# Fitting a minibinder to an LD-carboxypeptidase-like domain

A tryptophan juts from a helix on our target, an LD-carboxypeptidase N-terminal domain-containing protein from Sordariomycetes. Beside it runs the edge of a β-strand. Every structure and binding effect here is computed, not measured.

Target sequence: MPSPIRAKHLKPGDKIAFISPSERINATLPAVVDRASALLTNKGYQVQTFFSEDKGIQSCINNRLSEIRAAFSDPSISAIITTIGGTTFTELLPALIADKELHETIRANPKIVVGYSDISGLHWFLYGLTGLRTFYGPGAVPEIGEANDVNDKDTPLAFCVDNLIRAIASTEPLGQIPRSKFYAPRGAPFFATPESTEPPAVVKTTDWQWLRHGKA

Starting binder: HRLTKEESIEIAKEILEQEPGQMPALFMDPDEIVVIPMPFPSMSEEERKKEFEKLKSFIEEIYENS

A model of the two together, with the target as the first chain:
């Protein structure tokens, strides 16, 4: 196991890469990706999407591998935020595990990496083969690209974005994080209607908390 | 301290059992995966088991090849 490494915290003006190493959501939900980009740009960052058009299964694998390599190799990129999970990240693991040059590039150019679900394969690859500390956290889709007011702290959007920024851009320990009053139990309407700007339905967190602790 | 495979599998389980908005234990260890609180819905027990098996499969493959 390689020695631990950490990326520098994100600073104003730094550039964030979007990559899609699992589900290739960019053509399916472009409005959501654009909203996530706009949110981060409005917070003072730059955003660059690394996405090539796929032309079949092998092209998709090669594009995803190339986009990961490009994002880590580009010295202007400070952070990588994945767009969404899915079911196909495992297709990349044999090539990622075998690519010793990529491992050295990552160790020489540590970057913030954020994602969850299927992106756990990327997290454990990075930790296990490079020692890079990463962040299990929100994606550009659906979380950061939620069509809602990021300044309304009673929304899933504001909660995710606030905790994300505190985790990756702060030099101080997070301390006690406020409990979210609401959460979104179901996907946003834009998964069925891509141009929808309707936010996801929310429920009170206390109802979820009691049901979970009440099971014996 | 570097995580064993068994410790990594237990961390994956803890991630999937997080309550919305709570700070997970992993957040306090700067050399490992940091878990950012997210207001995701509770999973059914069946959904959680399926997601756990996915995370476990990734961990097993990485440790076999690291």
């Amino acid at each position: 196991m390689p020695s631990p490494i950490r990326a520098k915290h994100l600073k104003p003006g730094d550039k964030i890469a979007f990559i899609s190493p699992s589900e290739r959501i960019n053509a399916t939900l472009p409005a959501v990706v654009d909203r996530a980009s706009a949110l981060l740009t409005n917070k003072g960052y730059q955003v660059q999407t690394f996405f090539s058009e796929d032309k079949g299964i092998q092209s998709c694998i090669n594009n995803r591998l190339s986009e990961i390599r490009a994002a880590f190799s580009d010295p202007s990129i400070s952070a990588i935020i994945t767009t969404i999970g899915g079911t196909t990240f495992t297709e990349l693991l044999p090539a990622l595990i075998a690519d010793k040059e990529l491992h050295e590039t990552i160790r020489a150019n540590p970057k913030i990496v954020v994602g969850y679900s299927d992106i756990s394969g990327l997290h454990w690859f990075l930790y296990g083969l490079t020692g890079l500390r990463t962040f299990y956290g929100p994606g550009a889709v659906p979380e950061i690209g939620e069509a809602n007011d990021v300044n309304d702290k009673d929304t899933p959007l504001a909660f995710c974005v606030d905790n994300l920024i505190r985790a990756i851009a702060s030099t101080e320990p997070l301390g006690q994080i406020p409990r979210s009053k609401f959460y979104a139990p179901r996907g946003a309407p834009f998964f069925a209607t891509p141009e929808s700007t309707e936010p996801p339905a929310v429920v009170k967190t206390t109802d979820w908390q009691w049901l979970r602790h009440g099971k014996a | 301290h570097r995580l064993t495979k068994e410790e990594s599998i237990e961390i994956a389980k803890e991630i999937l059992e997080q309550e919305p908005g709570q700070m997970p234990a992993l957040f306090m260890d700067p050399d490992e995966i940091v878990v950012i609180p997210m207001p995701f819905p509770s999973m059914s027990e069946e959904e959680r088991k399926k997601e756990f098996e996915k995370l476990k499969s990734f961990i097993e493959e990485i440790y076999e090849n690291s």

The binder's two helices flank that tryptophan, target W124, while its strand pairs with target T134 and Y136. Each step makes substitutions in the template, the best design so far.

## The strand and its surroundings

What do L16->R, E19->D, M23->K and I36->T do together?

Result: Predicted binding is greatly reduced, and the model finds no reliable placement. Binder I36 normally nestles among target F135, P138, L164 and A167, a greasy patch that probably suits polar threonine poorly. With four substitutions, the cause stays uncertain.

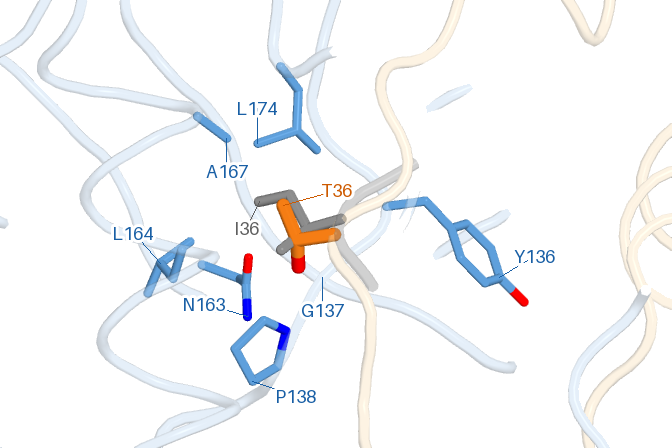
I36->T near target P138, L164 and A167, with the old side chain gray, the new one orange and the target blue. In every panel, a dashed line is a polar contact in that particular model; the text counts only contacts that most of the models share.

How do L3->I, E19->N, P20->Y and I62->K fare?

Result: The variant is predicted to bind far worse, again without a dependable pose. In the template, helix 2 rests I62 against target I97, W124 and F125. Burying lysine's charge there is plausibly costly, though the loop substitutions may contribute.

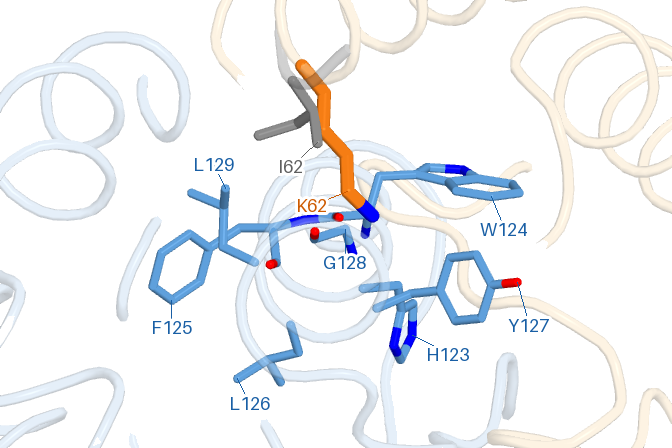
I62->K overlaid on the earlier pose, near target W124, F125 and G128.

What about shortening two side chains, I36->A and E61->D?

Result: The modelled interaction gets weaker. Alanine only grazes target Y136 and I177, aspartate loses glutamate's hold on target L93 and I97, and the binder shifts. Both may be too short to reach their patches.

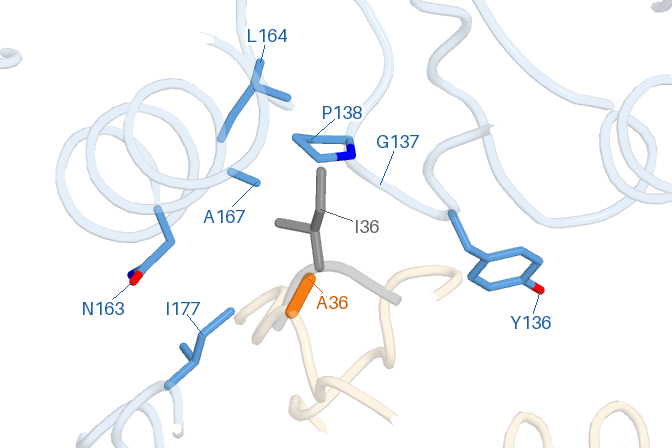
I36->A near target Y136, L164 and I177.

What happens with two lysines, P37->K and E51->K?

Result: The design is predicted to bind more weakly. The pose moves, and binder residue 37, just past the strand, trades target F159 and N163 for L211. The hydrogen bond from binder E51 to target S117 disappears, as does one between the paired strands. Either lysine could be responsible.

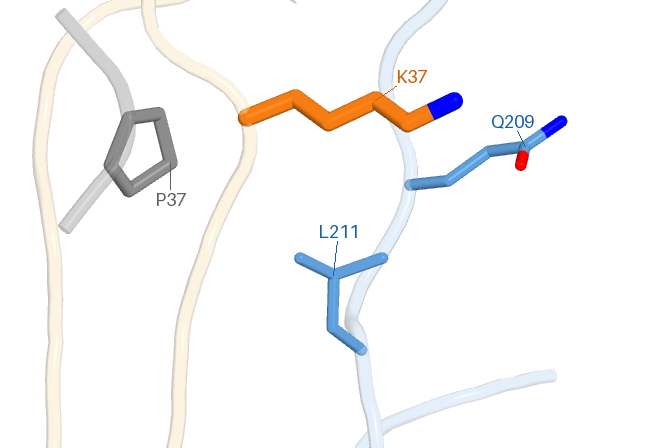
P37->K near target Q209 and L211, with the old binder overlaid on the new pose.

## Helix 2 and the loops

What does F58->L do in helix 2?

Result: Predicted binding is essentially unchanged, so the starting template stays. Leucine keeps target L93 and G121 but gives up T90, D118 and S120. A smaller hydrophobic side chain apparently suffices.

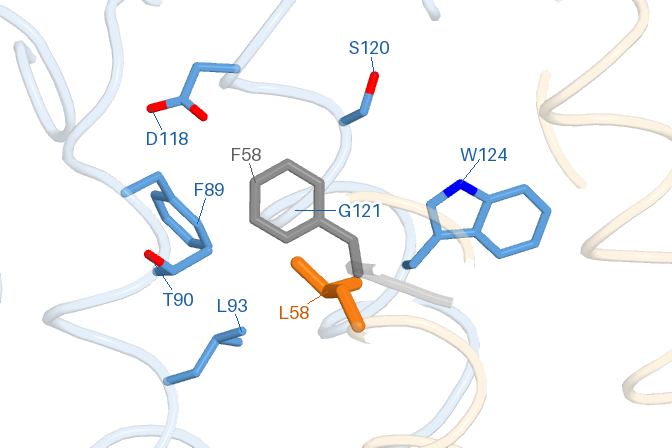
F58->L among target T90, L93, D118 and G121.

How about the loop substitutions E19->Q and P41->G?

Result: Predicted binding is improved, and this becomes the template. Binder residue 19 lets go of target W208. Where proline leaned on target A184 and P185, glycine makes a backbone hydrogen bond with A184. Its flexibility and free backbone NH may help, although the two substitutions are not tested separately.

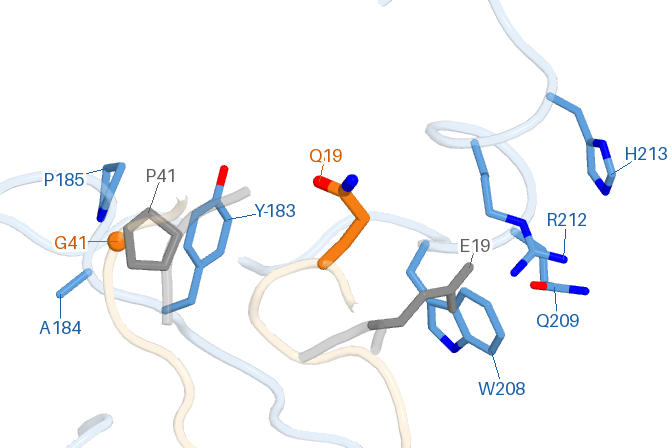
P41->G and E19->Q near target A184, P185 and W208.

## Helix 1, the strand and their connections

What does S8->I do in helix 1?

Result: The modelled interaction gets much weaker. Isoleucine touches target W124, as serine does, but binder L3 loses its contacts with target W124 and Y127. The branched side chain may crowd this corner.

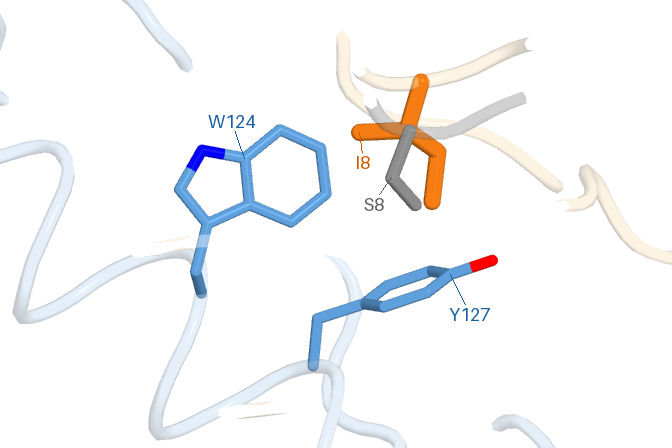
S8->I beside target W124 and Y127.

How do R2->H and I36->W fare?

Result: The variant is predicted to bind worse. Histidine drops arginine's contact with target P4. Tryptophan still reaches target L164 and A167, but the binder shifts and residue 36 loses its backbone bonding to target Y136. Threonine, alanine and tryptophan all appear in poorer variants, suggesting that isoleucine's shape matters, though none is tested alone.

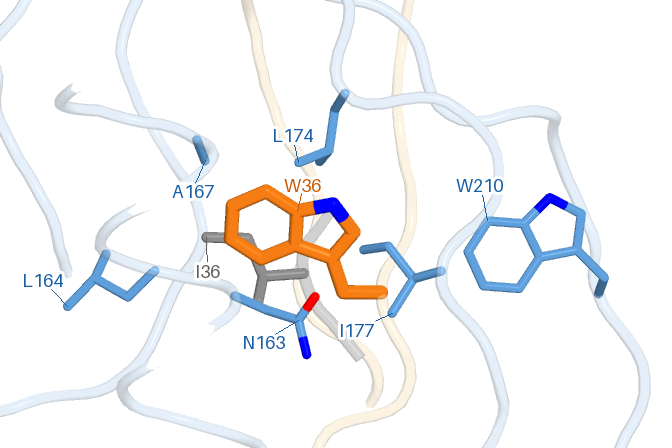
I36->W near target L164, A167 and I177, with the old binder overlaid on the new pose.

What comes of combining I11->L, M23->N, E32->G and F40->Y?

Result: The design is predicted to bind more tightly and becomes the template. In the loop after the strand, tyrosine keeps phenylalanine's packing and adds hydrogen bonds to target E146 and the L157 backbone, a natural role for its hydroxyl. Asparagine bonds to the backbone of target I177 and P178. Leucine brushes target W124, while glycine keeps the backbone bond to target T134 but leaves Y127. Binder S8 also gains a hydrogen bond to target W124. The credit belongs to the set.

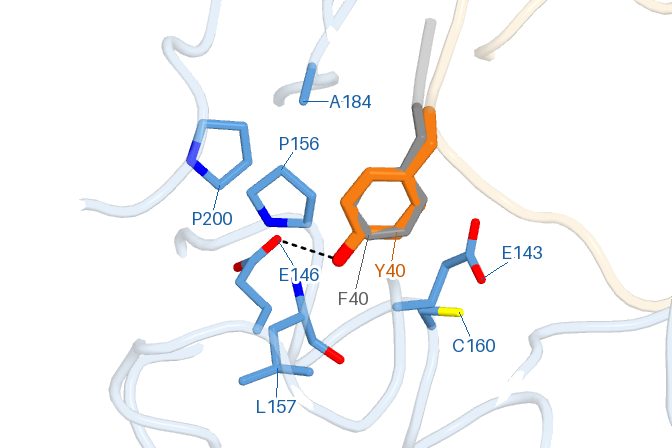
F40->Y among target E143, E146, P156 and L157.

What does S8->V do in helix 1?

Result: Predicted binding is sharply reduced. Valine still touches target W124 but cannot make serine's hydrogen bond. Since isoleucine also fares badly in a template lacking that bond, bulk or branching probably matters too.

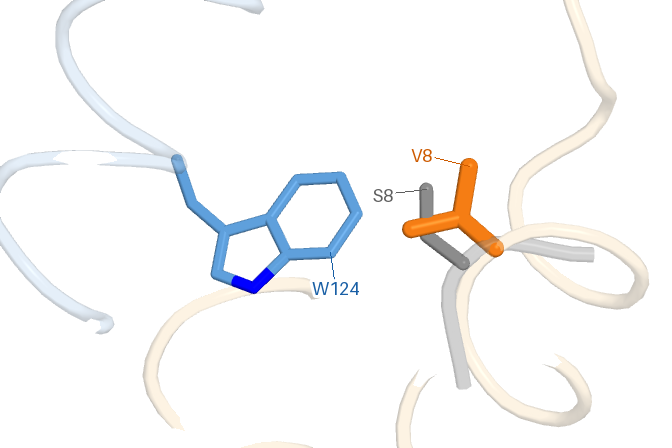
S8->V beside target W124.

How about G32->D with E61->I?

Result: Predicted binding barely moves, and the template stays. Aspartate exchanges the backbone bond to target T134 for a hydrogen bond to Y127. Isoleucine keeps target L93 but loses I97. Both positions seem tolerant, unless their effects cancel.

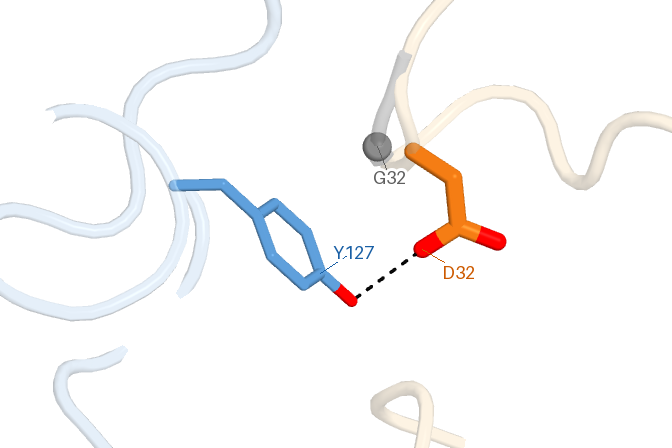
G32->D beside target Y127.

## Around the strand and helix 2

What happens with N23->F and F58->H?

Result: The variant is predicted to bind much more weakly. The binder shifts, and neither new side chain finds a lasting partner. Phenylalanine cannot reproduce asparagine's hydrogen bonds, and histidine may be too polar for the patch around target F89 and L93, where leucine is tolerated.

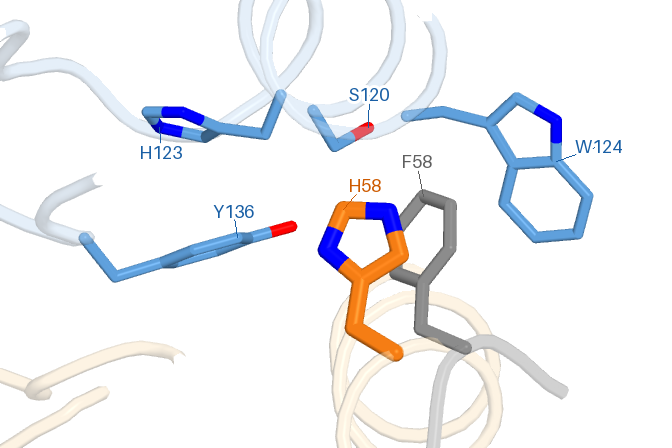
F58->H near target S120, H123 and W124, with the old binder overlaid on the new pose.

What do Q19->H and P37->I do in the loops?

Result: The modelled interaction gets far weaker. Histidine loses a faint contact with target R212, and isoleucine keeps target F159 but leaves N163 and I177. These modest losses hardly explain the drop, so proline's restraint on the backbone may matter.

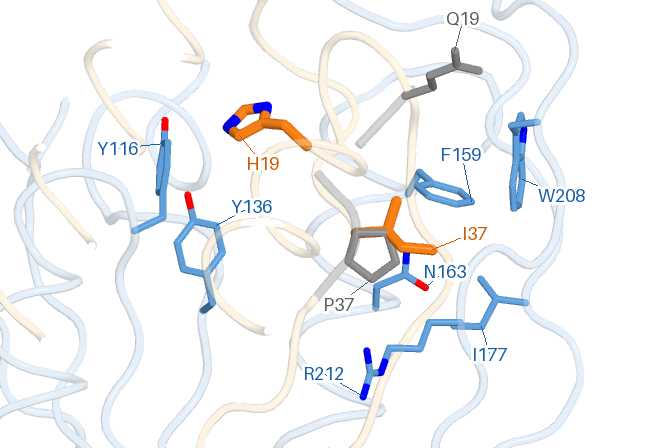
P37->I and Q19->H near target F159, N163, I177 and R212.

How do M28->W, I33->Q, P37->L and M38->W fare together?

Result: The design is predicted to bind far worse, in a shifted pose. Binder W28 finds target R133, but glutamine abandons isoleucine's seat on target H123, W124 and Y136. Binder L37 and W38 merely skim target F159. Polarity in the strand and excess bulk after it are both plausible causes.

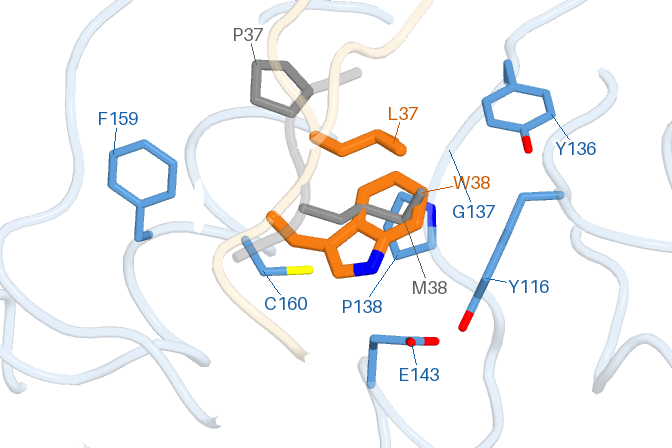
M38->W and P37->L near target Y116, P138 and F159.

What does M38->L do, just past the strand?

Result: Predicted binding is improved, and the substitution joins the template. Leucine retains target Y116, G137 and P138 while releasing Y136, and neighbouring binder residues also shed contacts. The contacts do not explain the gain, but a compact, less flexible side chain may fit more easily.

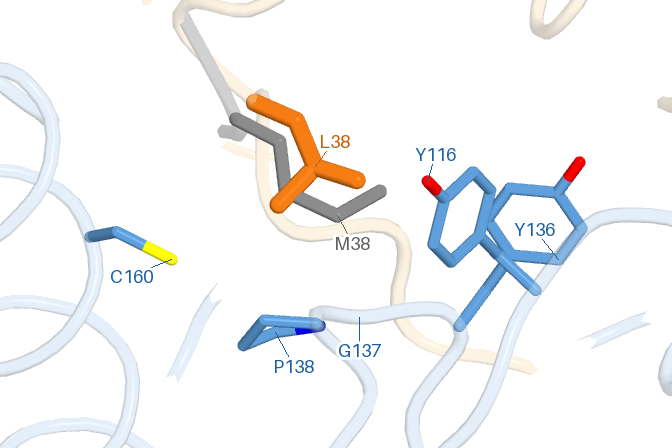
M38->L among target Y116, Y136, G137 and P138.

## What this target wants

The best design carries I11->L, E19->Q, M23->N, E32->G, M38->L, F40->Y and P41->G. It is predicted to bind far better than the starting binder, with a confidently modelled interface.

Final binder: HRLTKEESIELAKEILEQQPGQNPALFMDPDGIVVIPLPYGSMSEEERKKEFEKLKSFIEEIYENS

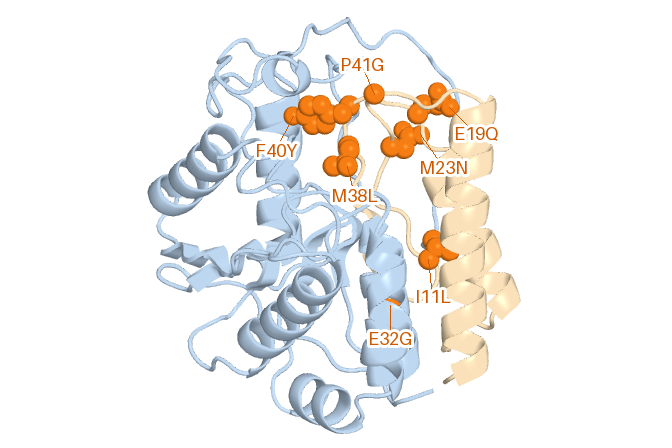
The final complex, with the target pale blue, the binder pale orange and side chains that differ from the start as orange spheres.

The predictions favor a binder strand paired with target T134 and Y136, with hydrophobic side chains at binder positions 33 and 36. Beyond it they favor P37, a compact L38, Y40 bonding to target E146, and G41 against the backbone of target A184. Around target W124 and the adjoining L93 and I97 patch, they favor a small serine at binder position 8, phenylalanine or leucine at 58, and isoleucine at 62.

The clearest thing to avoid is a branched hydrophobic side chain at binder position 8. Combined substitutions also argue, less firmly, against replacing P37, resizing I36, placing tryptophan at 38, or putting polar or charged side chains at 33, 36, 58 and 62.